Designing a minibinder against ribosomal protein uL14c

The target is uL14c, a protein of the large subunit of the chloroplast ribosome in green plants. Its binding site is made mostly of β-strands and combines a hydrophobic patch with polar and charged side chains.

Target sequence: MIQPQTHLNVADNSGARELMCIQIIGASNRRYAHIGDIIVAVIKEAVPNMPLERSEVVRAVIVRTRKELKRDNGMIIRYDDNAAVVIDQEGNPKGTRIFGAIPRELRQFNFTKIVSLAPEVL

Starting binder, 65 residues: DITPFEFLINFLRSRGWTPIKEEDKPKKNYAEVEARRGKYVVKAYAAILEGKLFVSLLVERQDHQ

Predicted complex (target, then binder):
Amino acid sequence: MIQPQTHLNVADNSGARELMCIQIIGASNRRYAHIGDIIVAVIKEAVPNMPLERSEVVRAVIVRTRKELKRDNGMIIRYDDNAAVVIDQEGNPKGTRIFGAIPRELRQFNFTKIVSLAPEVL
Amino acid sequence: DITPFEFLINFLRSRGWTPIKEEDKPKKNYAEVEARRGKYVVKAYAAILEGKLFVSLLVERQDHQ
Repeated sequence: MIQPQTHLNVADNSGARELMCIQIIGASNRRYAHIGDIIVAVIKEAVPNMPLERSEVVRAVIVRTRKELKRDNGMIIRYDDNAAVVIDQEGNPKGTRIFGAIPRELRQFNFTKIVSLAPEVL
Repeated sequence: DITPFEFLINFLRSRGWTPIKEEDKPKKNYAEVEARRGKYVVKAYAAILEGKLFVSLLVERQDHQ
């Protein structure tokens, strides 16, 4: 379950390593972020000597959750972590590479560039 | 205009909370405050992104004393 103050891994090479969720954008009646939701987050850990720094506030999209996902074919999918990709105001990834597996549902949510950069789309 | 830190401090003190830990990053439009009120602790975070203020508060009760 991803909610305000949940810590997230970063699944890209933007320079951020860990985020903390501050607020979920556009989730009017929901208390939890799901795959494809955009959050406002603060960087808690960052790679040294890169443009993104600790305590910097960014937008990010949720690309993995520990919460079970049930697909129409009865398949149940769980990821090992909660992870996000850092994005700009227009929804484009700030990094150039995506790490780890991400769900194909992100294409349906119009994050096609993120999907195209991912090594595995499940 | 009010900074994220000024907002948190004004808000928390006006409601009787006593800050116990503070981190103010004004150049990054970000602040953290932890405060106590009796047996309760609040963890508060505030940020400004693209001109809009975002705030998160989580209240926890300390164990019995």

Target residues M20, I22, V40, V42 and V57 supply the hydrophobic surface, while Q5, Q23, S55 and Q89 offer polar groups and K44, E53, R54 and R59 carry charges. The binder meets them mainly with four strands. Each design swaps one or more binder residues in the working design, the best so far, and is compared with it. Everything said here about structure and binding comes from computed predictions, not measurements.

Design 1. With the swap Y30Q, computed binding goes down sharply. In the starting binder, Y30 on strand 2 lies against target I22, V42, S55 and V57. With glutamine, no reliable placement of the binder emerges, which suggests that a flexible amide cannot replace a broad ring on this largely hydrophobic surface.

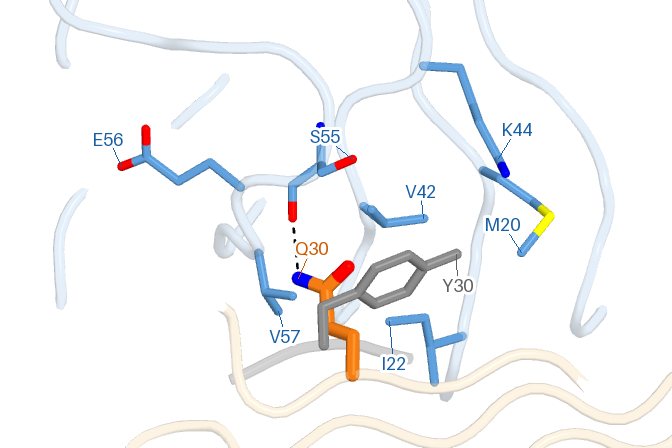
Y30Q is shown with the old side chain in gray, the new one in orange, and target residues including I22, V42, S55 and V57 in blue. Throughout, dashed lines are the polar contacts of just the one model drawn; the text goes by what most predictions agree on, which may be fewer bonds.

Design 2. E23R, K43H, F54L and S56D together rank far lower. Beforehand, binder E23 on strand 1 forms a salt bridge with target R54, and K43 on strand 3 makes a backbone hydrogen bond to target Q5. On strand 4, F54 covers target Q23 and V40, while S56 hydrogen-bonds to target Q5 and touches I22. The new complex is too uncertain to read. Setting arginine opposite arginine could cause repulsion, but no single swap can be blamed.

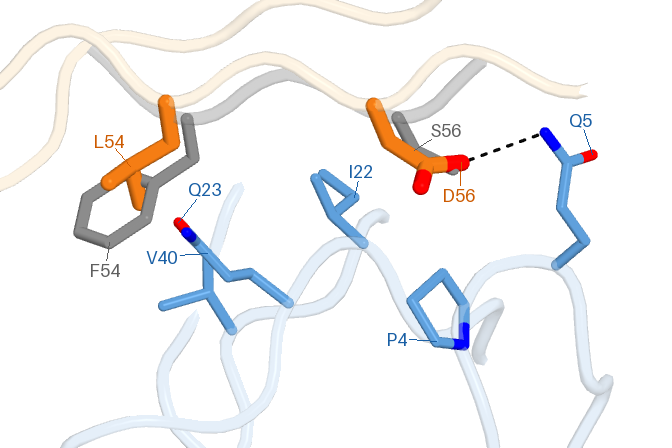
S56D and F54L appear with target P4, Q5, I22, Q23 and V40.

Design 3. The modelled interaction gets much weaker with R15Q, K43S, A47V and F54L. Binder R15, in the helix, has no lasting target contact to lose, whereas A47 on strand 3 rests against target V57. Valine might crowd that spot, and leucine might cover target V40 less well than phenylalanine. Without a dependable model of the complex, both ideas remain conjecture.

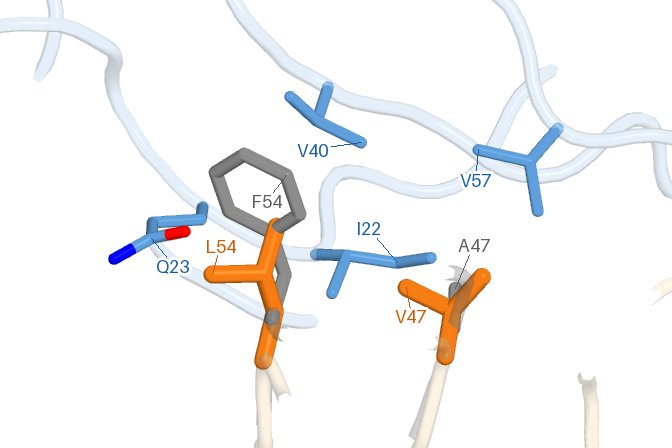
F54L and A47V are drawn with target I22, Q23, V40 and V57.

Design 4. K43S alone leaves computed binding about level. The hydrogen bond to target Q5 survives, as one made through the backbone often does when a side chain changes. This swap by itself is therefore unlikely to explain design 3.

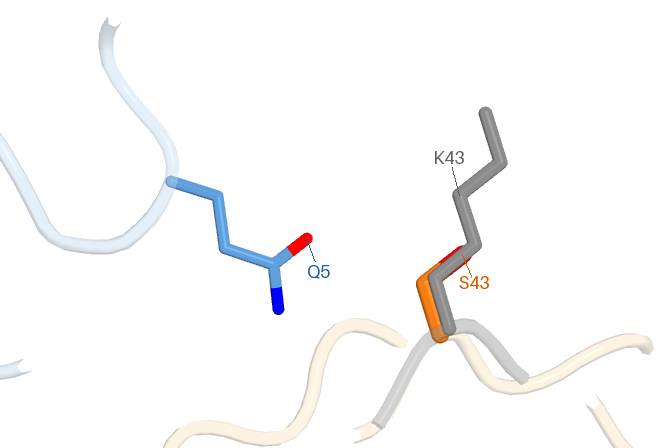
K43S is shown beside target Q5.

Design 5. Combining F5H, K25E, K43S and F54Y gives a design that ranks higher and becomes the working design. Binder position 5, in the helix, still makes no regular contact with the target. E25 on strand 1 touches target S55 as lysine did, S43 retains the backbone bond, and Y54 keeps a ring over target Q23 and V40. These unchanged contacts do not explain the gain, and the credit belongs to the group.

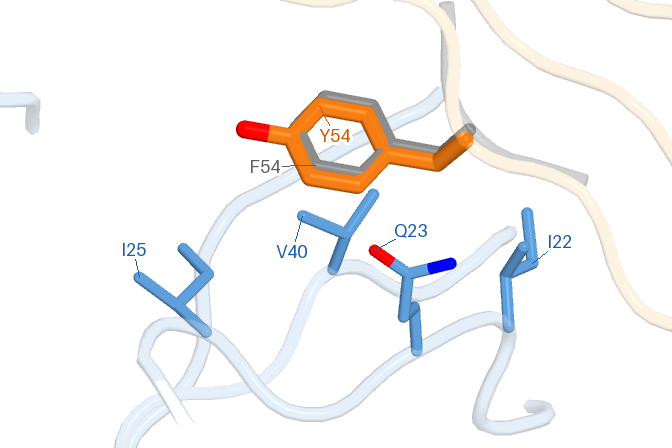
F54Y appears with target I22, Q23, I25 and V40.

Design 6. Computed binding goes up with F11V, and the swap is carried forward. Neither side chain at this helix position touches the target consistently. The effect may be indirect, perhaps through the way the helix sits against the binder's own strands, but the contacts offer no explanation.

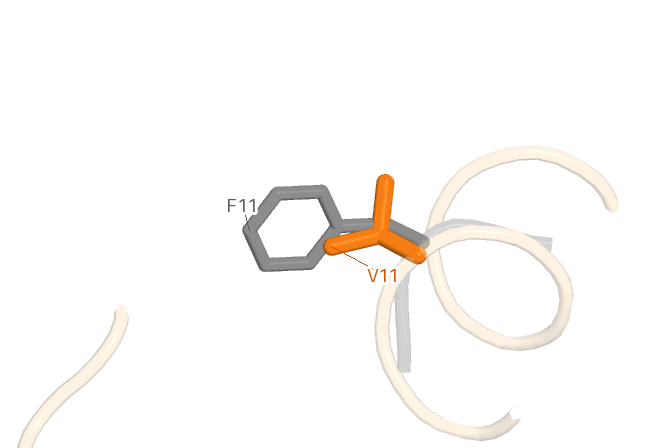
F11V is shown with no target residue near enough to draw.

Design 7. S56D, now on its own, makes the modelled interaction much weaker. Aspartate on strand 4 still hydrogen-bonds to target Q5, but it lies against target P4 where serine lay against I22. The likely cost is a charge held near hydrophobic surface, with less water to stabilize it. This swap may also have contributed to the result of design 2.

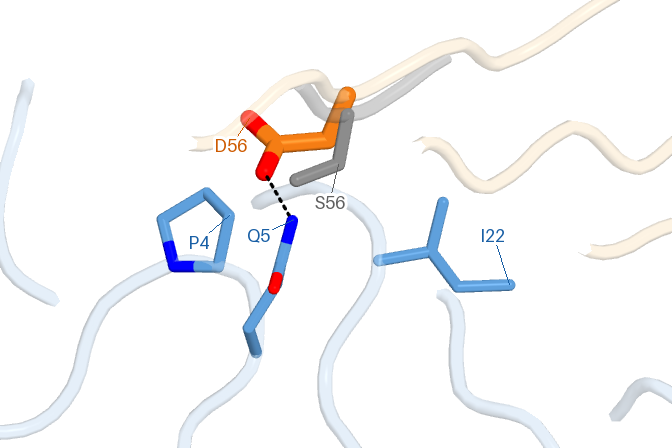
S56D is drawn with target P4, Q5 and I22.

Design 8. L58H ranks about the same and is not kept. Leucine on strand 4 rests against target Q5, while histidine only grazes it. That particular leucine contact appears to be worth little.

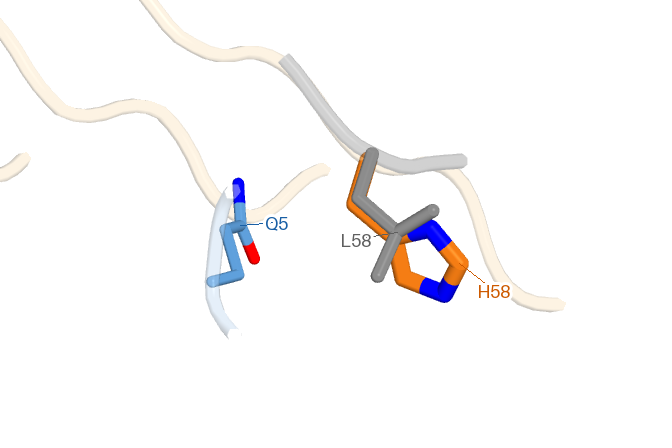
L58H appears next to target Q5.

Design 9. With E32W, computed binding goes down. Glutamate on strand 2 forms a salt bridge with target K44, whereas tryptophan finds no stable partner. Binder S43 gains a hydrogen bond to target Q5, but binder Y30 loses touch with target I22. Added bulk seems a poor exchange for a matched charge.

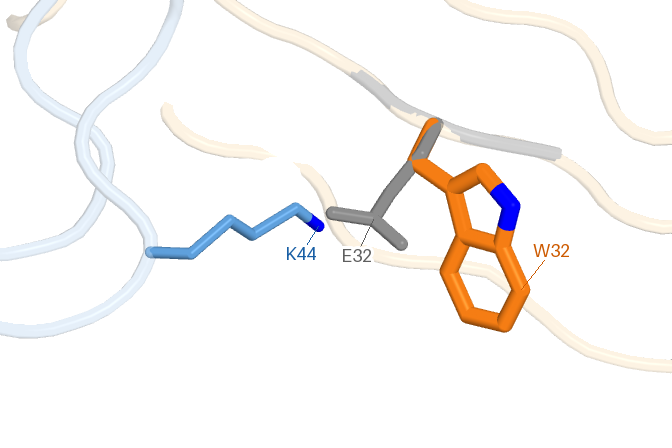
E32W is shown with target K44.

Design 10. The modelled interaction gets stronger with L58K, which joins the working design. Lysine lies against target Q5 just as leucine did, so the contacts alone do not account for the change. Its long hydrocarbon stem may preserve the packing while its charged tip better suits polar surroundings.

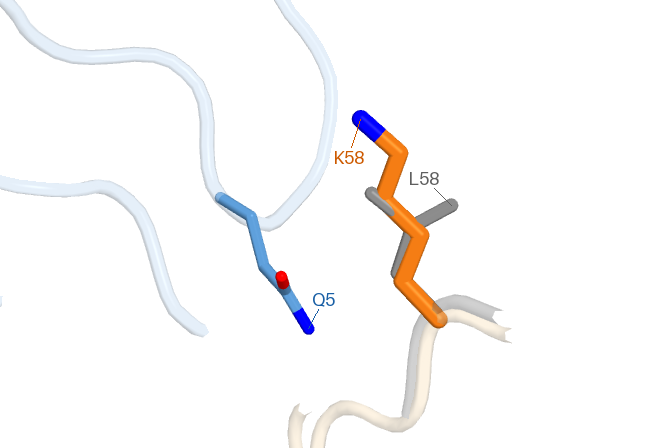
L58K is drawn beside target Q5.

Design 11. A design carrying R37K, L49F, Y54I and K58L ranks far lower. Binder position 37 on strand 2 has no persistent target contact either way. On strand 3, F49 extends leucine's contacts with target V40 and V57 to V58 and R59. Binder I54 adds target I22 to Q23 and V40, yet binder Y30 and S56 both lose I22. L58 still meets target Q5 but undoes the preceding gain. The new contacts may displace better ones, although the four effects cannot be separated.

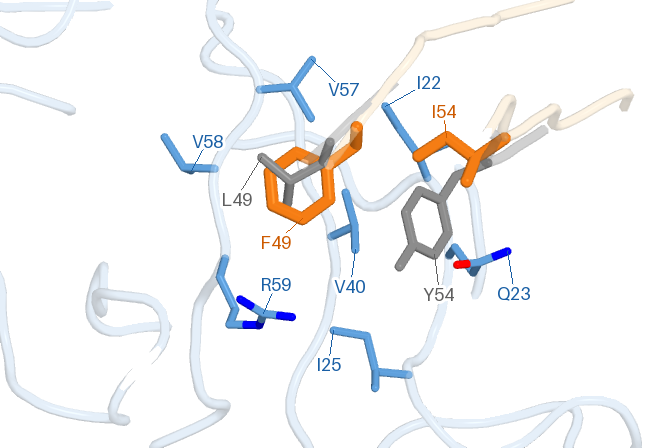
L49F and Y54I appear with target residues including I22, Q23, V40, V57, V58 and R59.

Design 12. E32V makes the modelled interaction weaker. Valine cannot form the salt bridge to target K44 and settles on no other partner. Binder E23 also loses its bridge to target R54, and binder Y30 parts from target I22. Since both a small and a large uncharged replacement rank lower, glutamate's charge is probably what matters at position 32.

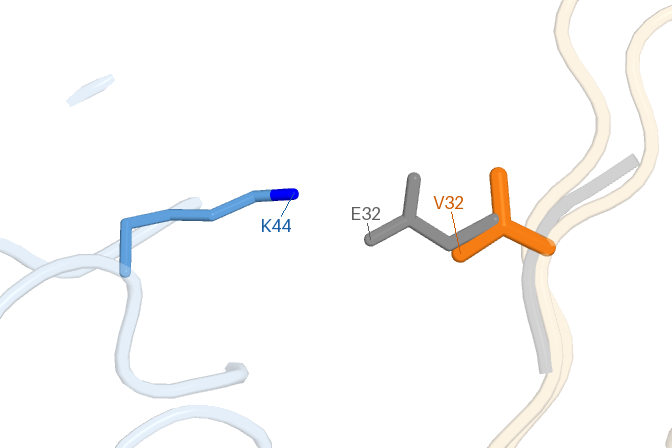
E32V is shown alongside target K44.

Design 13. Computed binding goes down steeply with R15Q, S43N, L49Y and V59L. Binder positions 15 and 59, the latter on strand 4, make no sustained target contact, and N43 keeps the backbone bond to target Q5. Y49 reaches past target V40 and V57 to V58 and R59, while binder E50, in a loop, gains a hydrogen bond to target Q89. As in design 11, a ring at 49 accompanies wider contact and a large loss. It may be too bulky, though neither design tests it alone.

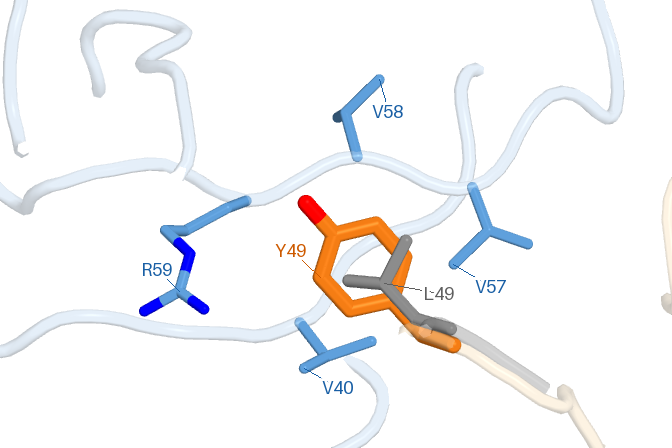
L49Y is drawn with target V40, V57, V58 and R59.

Design 14. K28L leaves the modelled interaction essentially unchanged, and lysine stays. From a binder loop, K28 forms a salt bridge with target E53, hydrogen-bonds to the backbone of target R54 and touches S55. Leucine simply leans on target E53 and S55. The lost polar bonds may be worth little in competition with water, or the packing may compensate.

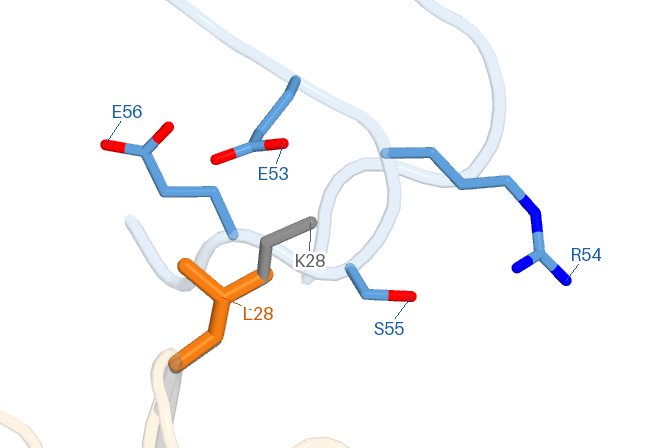
K28L appears with target E53, R54, S55 and E56.

Design 15. S43N by itself ranks roughly level with the working design and is not adopted. The backbone hydrogen bond to target Q5 persists. Lysine, serine and asparagine all support it, suggesting that the strand's position counts for more here than its side chain.

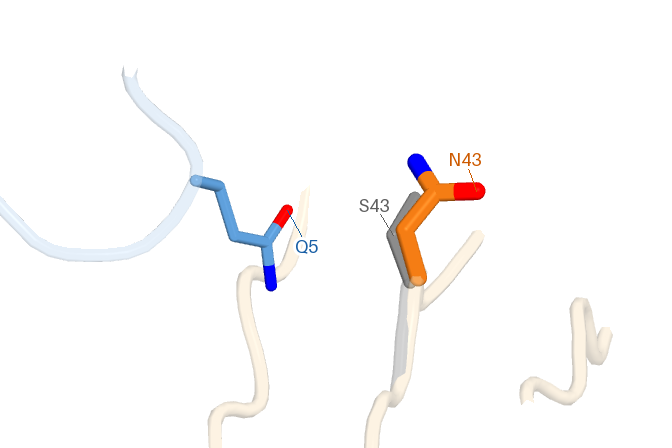
S43N is shown next to target Q5.

Design 16. With Y30E, the modelled interaction gets far weaker. In the working design, tyrosine covers target I22, V42, S55 and V57 and also hydrogen-bonds to K44. Glutamate keeps only V42 and S55, adding a hydrogen bond to the latter. Elsewhere, binder Y45 and A47 pick up target I22 and binder K27 meets target S55, but binder E23 and E25 lose their target contacts. Together with design 1, this points to the ring as an anchor that neither polar replacement can match.

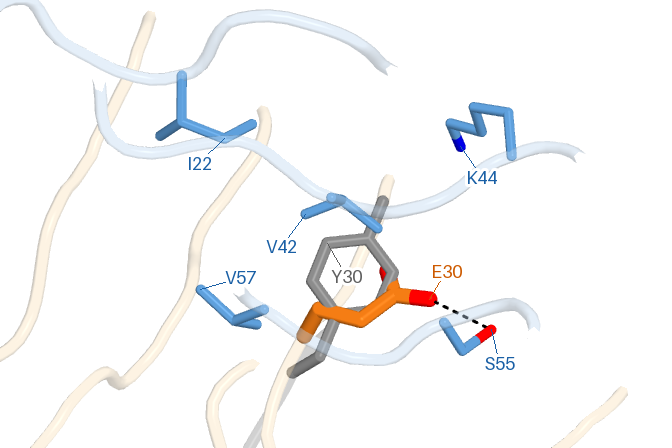
Y30E is drawn with target I22, V42, K44, S55 and V57.

Design 17. K58T sends computed binding down. Threonine makes a hydrogen bond to target Q5 in place of lysine's packing. A new bond is no guarantee of improvement: this position seems to prefer reach combined with a charged tip, which leucine, histidine and threonine do not offer as lysine does.

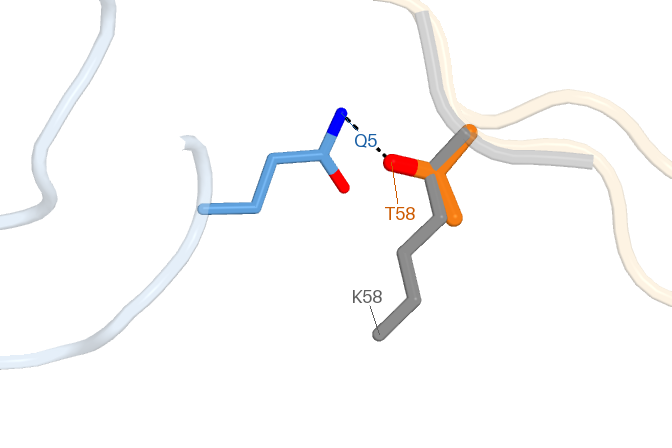
K58T appears beside target Q5.

Design 18. Y30F, Y45N, A47W and Y54H together rank far lower. The binder has no trustworthy placement, so only the old contacts can guide an explanation. Y30F removes the hydroxyl able to bond with target K44, and Y45N takes a strand 3 ring away from target Q5 and M20. A47W puts great bulk where alanine meets target V57, and Y54H offers target Q23 and V40 a smaller, more polar ring. Any of these could contribute.

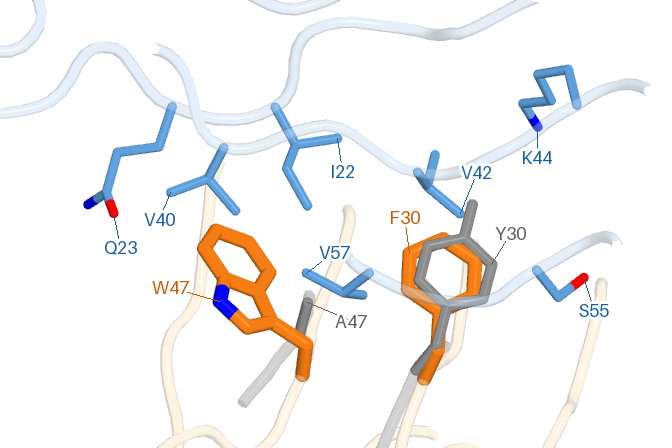
Y30F and A47W are shown with target I22, Q23, V40, V42, K44, S55 and V57.

The best design overall is design 10, which carries F5H, F11V, K25E, K43S, F54Y and L58K. It ranks far higher than the starting binder, and its interface is predicted with confidence.

Final sequence: DITPHEFLINVLRSRGWTPIKEEDEPKKNYAEVEARRGKYVVSAYAAILEGKLYVSLKVERQDHQ

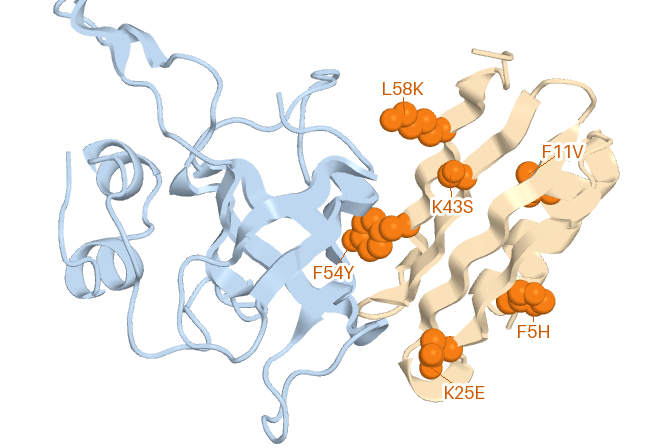
The whole final complex shows the target in pale blue and the binder in pale orange, with side chains that differ from the start as orange spheres.

Against this target, the predictions favor a sheet that covers the hydrophobic patch with side chains of well-matched size. Binder Y30 has the clearest support, spanning target I22, V42, S55 and V57. Beside it, the favored binder keeps rings at 45 and 54, alanine at 47 and leucine at 49, although these positions change only in groups. Small, neutral serine suits position 56, next to target Q5 and I22.

Around that patch, the predictions favor glutamate at binder position 32 to pair with target K44, and lysine at 58 against target Q5. Salt bridges from binder E23 to target R54 and from binder E50 to target R59 are retained but not tested individually. Binder positions 28 and 43 tolerate the single swaps tried, and valine at 11 improves computed binding without a direct contact. The models argue against trading the ring at 30 for glutamine or glutamate, placing aspartate at 56, removing the charge at 32 and, less certainly, adding bulk at 47 or 49.